# A two-helix minibinder against a PPC domain

The binder covered a surface where one helix of the target, rich in charged side chains, lay beside several strands and a loop bearing aromatic and nonpolar ones. The target was a bacterial PPC domain-containing protein, possibly a single domain of it.

Target sequence: MWSQIYEPNRTVIGKFSHNDDLIEVLNKFCDENNIKVGWISIIGAVREAKLGYYEQEKQEYSYIEPKGPNGEKTFEIANATGNISIKEGKPFVHLHITVTDKDGRAYGGHVMPGTIVFAGEFLIQAFNGQDLIRVKDDKTGLPLWQS

Starting binder, 94 residues: VLDDLDDDDGGPGNDAAIALLEQIIAQLKAQEDQLFEQYSQAKEQRRAAEAAGDKALAAQAQAQVRQLSRQIEETFDQLMEYLRRLWKREKLQQ

All structures and binding effects here were computed, not measured. Each step was compared with the parent sequence, meaning the best design up to that point, and its changes were kept only if the prediction improved.

## Along the target's strands and helix

Step 1 set Y39I with W87Y against the parent sequence, and predicted binding was worse. Binder Tyr39 had rested on target Tyr63 and hydrogen-bonded to its backbone, whereas isoleucine only grazed it. Binder Trp87 had spanned target Glu24, Asn27, Lys28 and Asp31; tyrosine reached just Lys28 and the Glu24 backbone. Either smaller side chain could have cost useful packing.

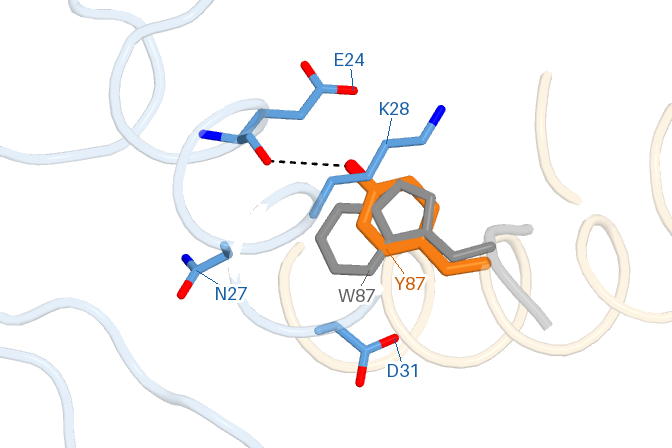
W87Y beside target Glu24, Asn27, Lys28 and Asp31, with the old side chain gray, the new one orange and target residues blue. These views use one predicted model apiece and draw its polar contacts as dashes; the discussion ignores those that don't recur across predictions.

In step 2, F36D and Y39F were predicted to make binding far worse. Phe36, on the binder's first helix, had lain against target Lys50, Tyr63 and Glu65. The variant could not be placed reliably, but burying a carboxylate where a ring had been is plausibly costly, and binder Phe39 lacked tyrosine's hydroxyl.

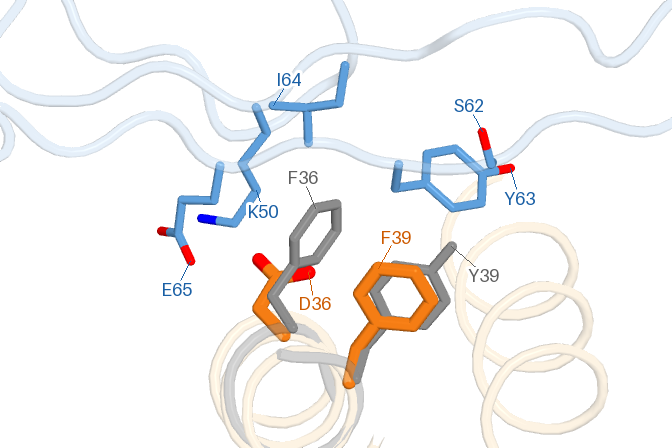
F36D and Y39F, laid onto the parent's pose, near target Lys50, Tyr63 and Glu65.

The Y39K and E90Q variant of step 3 was expected to bind far less avidly than the parent sequence. It gave up a ring on target Tyr63 and the charge that had paired with target Lys28. No trustworthy complex emerged to show what the new side chains did.

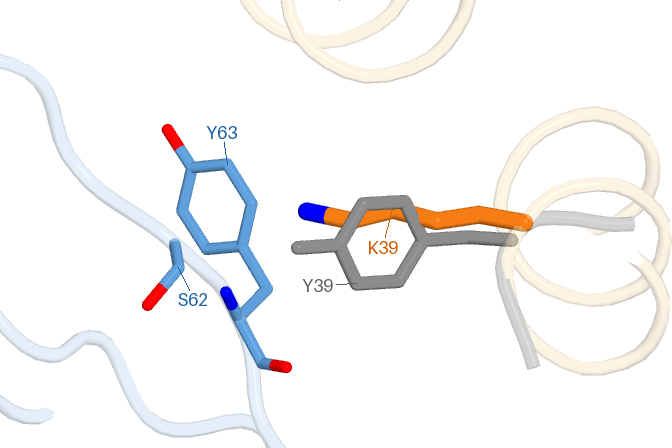
Y39K, laid onto the parent's pose, near target Ser62 and Tyr63.

Step 4 modelled binding for E73I with E90L, and the result was a loss. Binder Ile73 packed against target Tyr63, which the glutamate had only brushed, but Leu90 forfeited the salt bridge to target Lys28. Binder Phe76 also left target Tyr63 and Met112, so the new packing may have displaced the old.

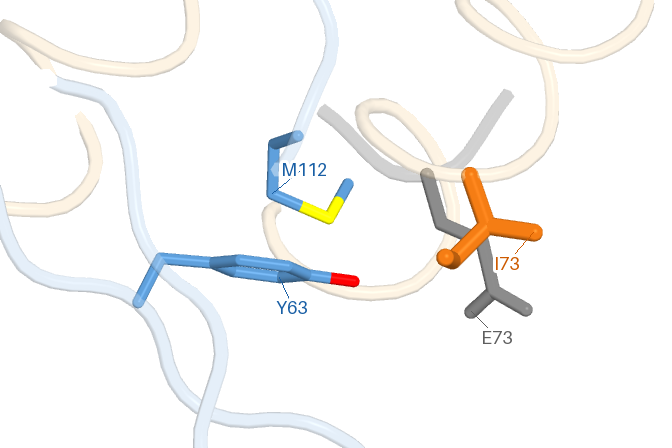
E73I beside target Tyr63 and Met112.

Against the parent sequence, K29R with R84E came out worse in the step 5 prediction. Binder Arg29 preserved the salt bridge to target Glu24. Binder Glu84 gained one with target Lys90 but lacked arginine's hydrogen bond to the Pro91 backbone. Binder Trp87 and Lys91 both lost target Asp31, perhaps because another acid now sat nearby.

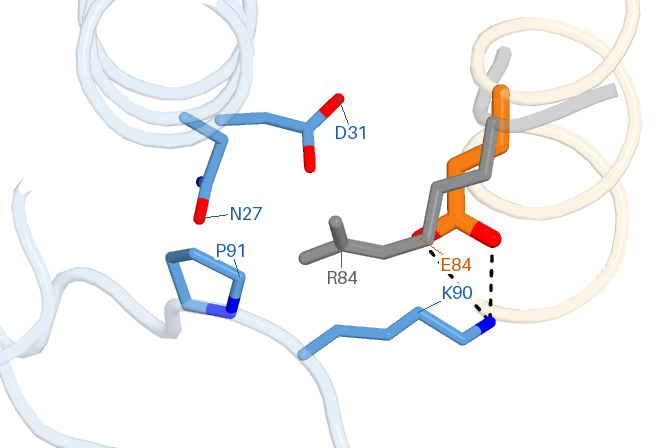
R84E among target Asn27, Asp31, Lys90 and Pro91.

In step 6, F36W and R66Y weakened predicted binding. Binder Trp36 touched the same residues as phenylalanine, while Tyr66 exchanged a salt bridge with target Glu60 for packing and a hydrogen bond with target Lys58. Binder Phe76 slipped off target Tyr63. Extra bulk or the missing charge pair might have been responsible.

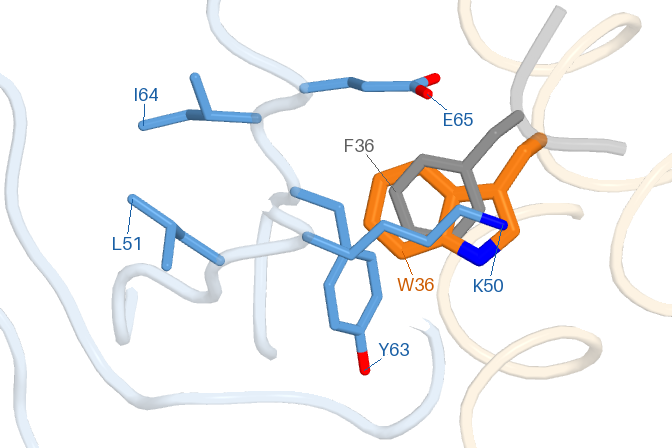
F36W beside target Lys50, Tyr63 and Glu65.

Step 7's variant, F36W with Y39H, was expected to bind less avidly than the parent sequence. Both new rings still met target Tyr63, but binder His39 made no hydrogen bond to its backbone, and binder Ser69 lost its own to target Tyr61. The larger tryptophan may have shifted the fit, though its effect was not isolated.

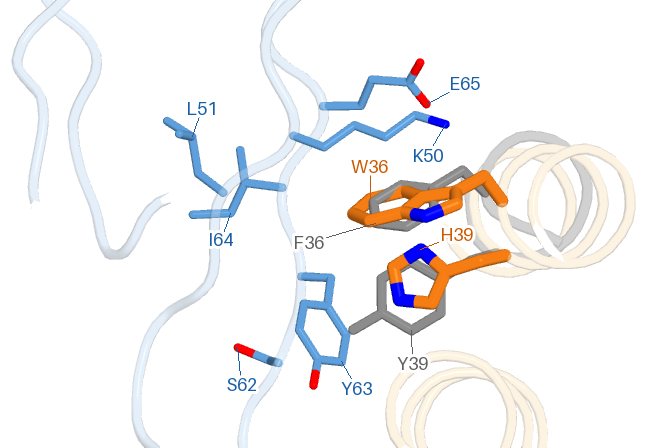
F36W and Y39H near target Lys50, Ser62, Tyr63 and Glu65.

## Beside the target's Pro113 loop and charged helix

Step 8 examined E32H with S40R, and the computed result was a gain over the parent sequence. Binder Glu32 had only skimmed target Lys50, Pro113 and Gly114. Histidine settled against Lys50 and Pro113 and hydrogen-bonded to the latter's backbone, as a ring with an NH donor can. Binder Phe36 also reached target Met112, and binder Leu79 reached Pro113. Position 40 made no lasting contact before or after, so histidine seemed the likelier contributor, although untested alone. Both changes were carried forward.

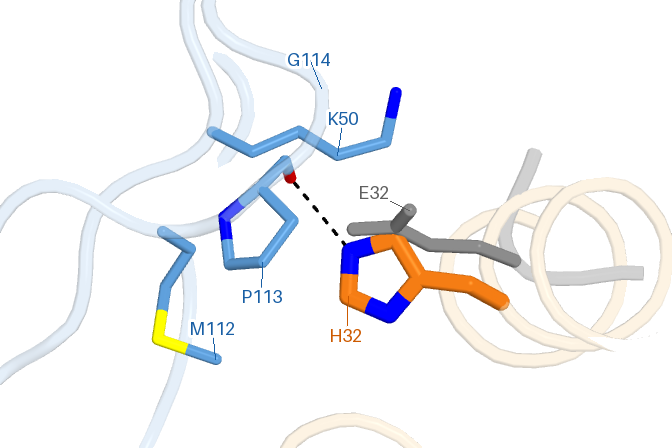
E32H beside target Lys50, Met112, Pro113 and Gly114.

Step 9 compared I72T and W87R with this new parent sequence, and predicted binding was far worse. Binder Thr72 still touched target Tyr63, with less nonpolar surface to offer. Binder Arg87 formed a salt bridge with target Asp31, but neither it nor binder Met80 now reached target Asn27. A new charge pair apparently could not offset the poorer packing.

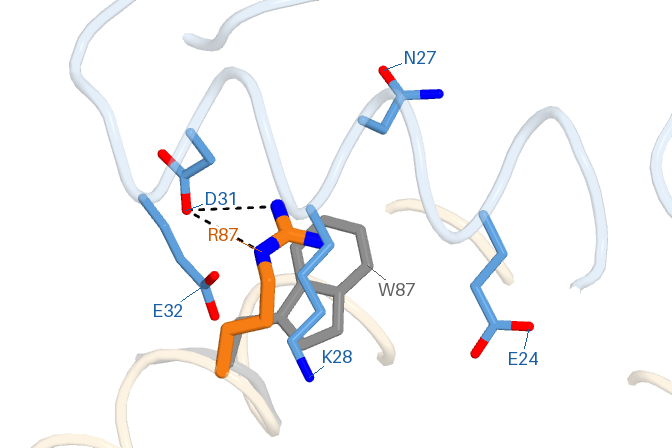
W87R along target Asn27, Lys28 and Asp31.

In step 10, R84V and W87E made modelled binding far worse. Binder Val84 stayed against target Lys90 but could not hydrogen-bond to Pro91. Binder Glu87 replaced a broad ring with a negative charge beside target Asp31 and Glu32, where repulsion was likely, and binder Lys91 lost its salt bridge to Asp31.

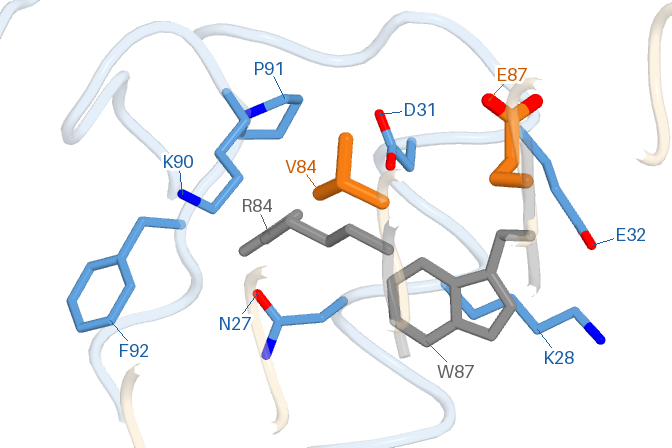
W87E and R84V near target Asp31, Glu32, Lys90 and Pro91.

The H32W and L83M variant of step 11 was predicted to bind less avidly than the parent sequence. Binder Trp32 kept histidine's contacts and added target Met112, which binder Phe36 relinquished. Binder Met83 lay on target Glu24 as leucine had. The contacts did not clearly explain the loss.

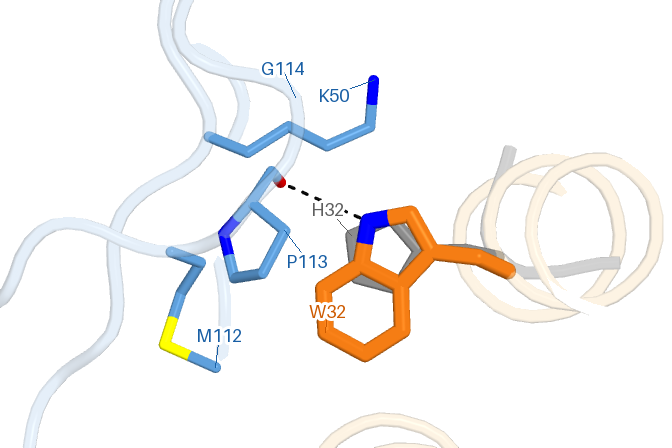
H32W beside target Lys50, Met112 and Pro113.

## Between target Tyr63 and Met112

Step 12 modelled binding for F36L with K43S and found a large loss. Binder Leu36 retained target Lys50 and Tyr63 but fell short of Glu65 and Met112. Binder Ser43 lacked lysine's reach to the Tyr63 backbone. Binder His32 and Tyr39 lost their hydrogen bonds too, suggesting that the first helix had loosened.

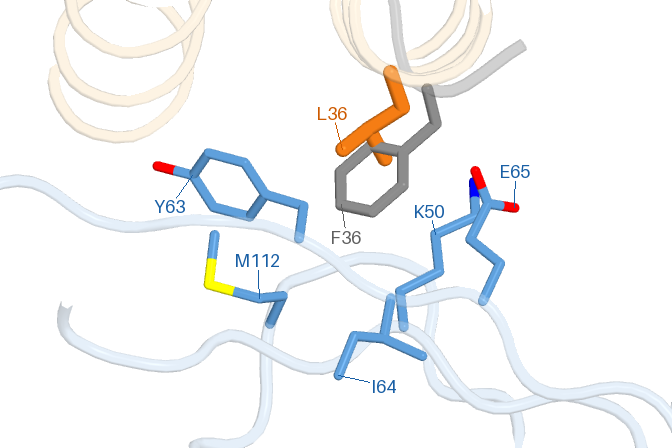
F36L among target Lys50, Tyr63, Glu65 and Met112.

Relative to the parent sequence, F36L with F76L was computed to be worse in step 13. Both leucines lost target Met112 while keeping the rings' other partners, and binder His32 and Leu79 came away from target Pro113. The smaller side chains probably filled the space beside this loop less well.

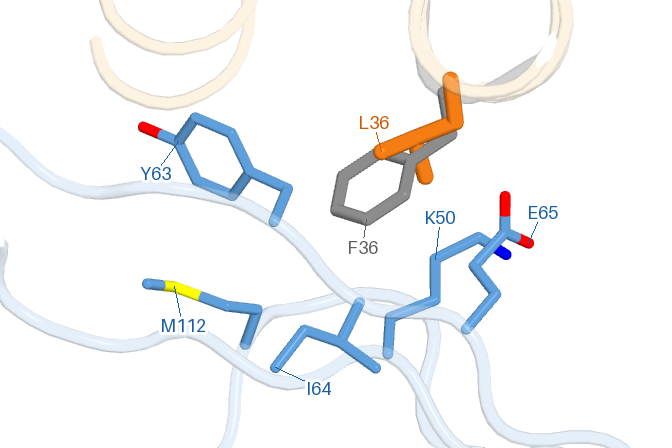
F36L beside target Lys50, Tyr63, Glu65 and Met112.

In step 14, F36H and Y39F were predicted to make binding far worse. The variant had no dependable placement, so its contacts were unknown. Both positions remained aromatic, which suggested that rings alone were insufficient: histidine is smaller and more polar than phenylalanine, and Y39F removed the hydroxyl that had bonded to target Tyr63.

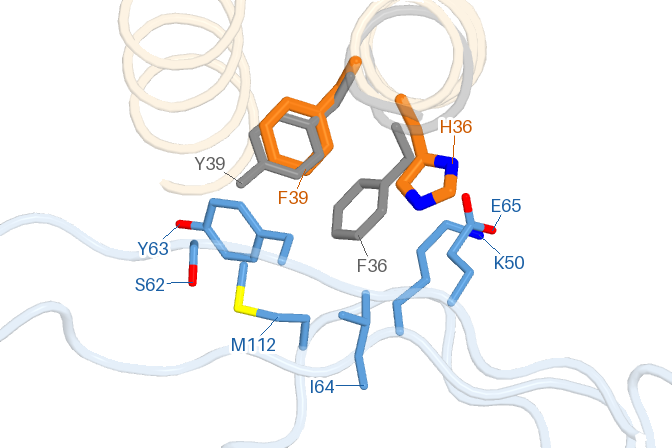
F36H and Y39F, laid onto the parent's pose, near target Lys50, Ser62 and Tyr63.

Step 15's variant, F36W with I72L, was expected to bind less avidly than the parent sequence. Binder Leu72 kept isoleucine's contact with target Tyr63. Binder Trp36, despite its size, lost target Met112, and binder His32 parted from target Lys50 and Pro113, possibly crowded by the indole one helical turn away.

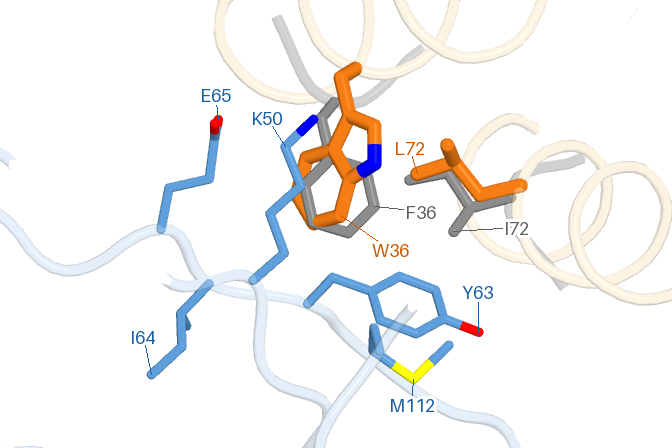
F36W and I72L around target Lys50, Tyr63 and Met112.

Step 16 examined F36L with L79D, and the computed result was a large loss. Binder Leu36 held only target Lys50. Binder Asp79 made no stable contact where leucine had met target Pro113, and binder His32 also detached. A carboxylate was probably a poor neighbour for proline's nonpolar ring.

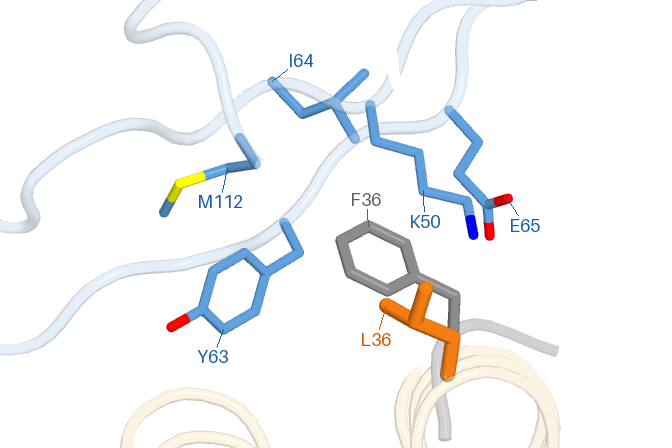
F36L with target Lys50, Tyr63, Glu65 and Met112.

Step 17 set Y39H and F76Y against the parent sequence, and predicted binding was better. Binder His39 stayed on target Ser62 and Tyr63 without tyrosine's backbone hydrogen bond, while binder Glu73 gained a hydrogen bond to Tyr63. Binder Tyr76 covered target Met112 and Pro113 as phenylalanine had. Preserved ring packing plus the new bond may explain the gain, but neither change could be credited alone. Both were kept.

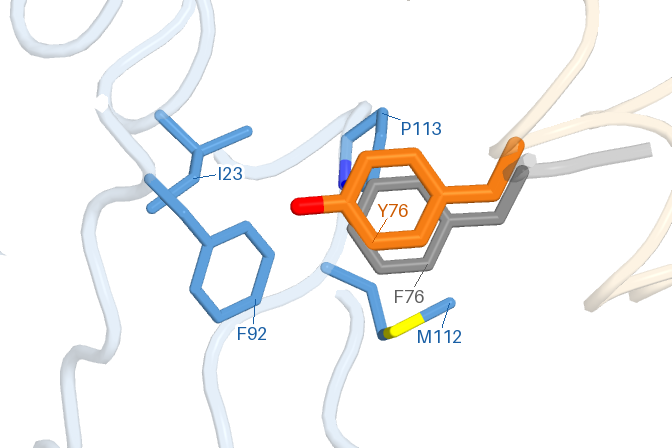
F76Y beside target Ile23, Phe92, Met112 and Pro113.

## The whole interface

The best design carried E32H, Y39H, S40R and F76Y. It was predicted to bind better than the start, with a confidently modelled interface.

Final sequence: VLDDLDDDDGGPGNDAAIALLEQIIAQLKAQHDQLFEQHRQAKEQRRAAEAAGDKALAAQAQAQVRQLSRQIEETYDQLMEYLRRLWKREKLQQ

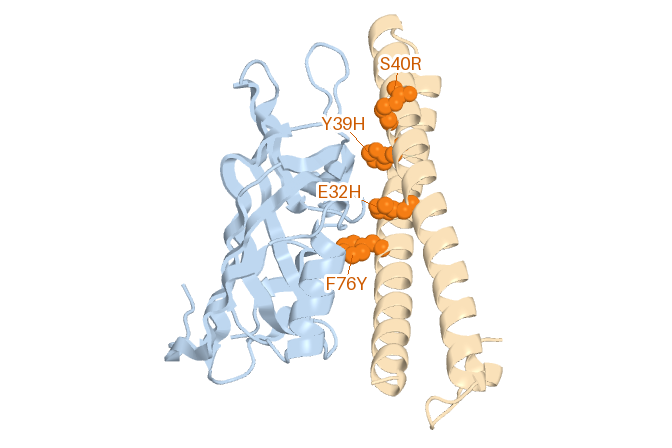
The final complex, with the target pale blue, the binder pale orange and side chains differing from the start as orange spheres.

The predictions favored well-fitted rings over target Lys50, Tyr63, Met112 and Pro113. On the binder, that meant histidine at 32, phenylalanine at 36, histidine or tyrosine at 39, and tyrosine or phenylalanine at 76, supported by nonpolar Ile72 and Leu79. Over the target's helix, they favored the broad face of binder Trp87.

Around these, the preferred designs kept salt bridges from binder Lys29, Asp33, Arg66 and Glu90 to target Glu24, Lys50, Glu60 and Lys28, respectively. They also kept the long donors Lys43 and Arg84, which reached from the binder to the target's backbone.

The predictions argued against replacing binder Phe36, whether with a larger, smaller or more polar residue, against acids at binder positions 79, 84 and 87, and against trading a packed ring for a charge. Because changes always came in pairs, each of these positional preferences remains an inference.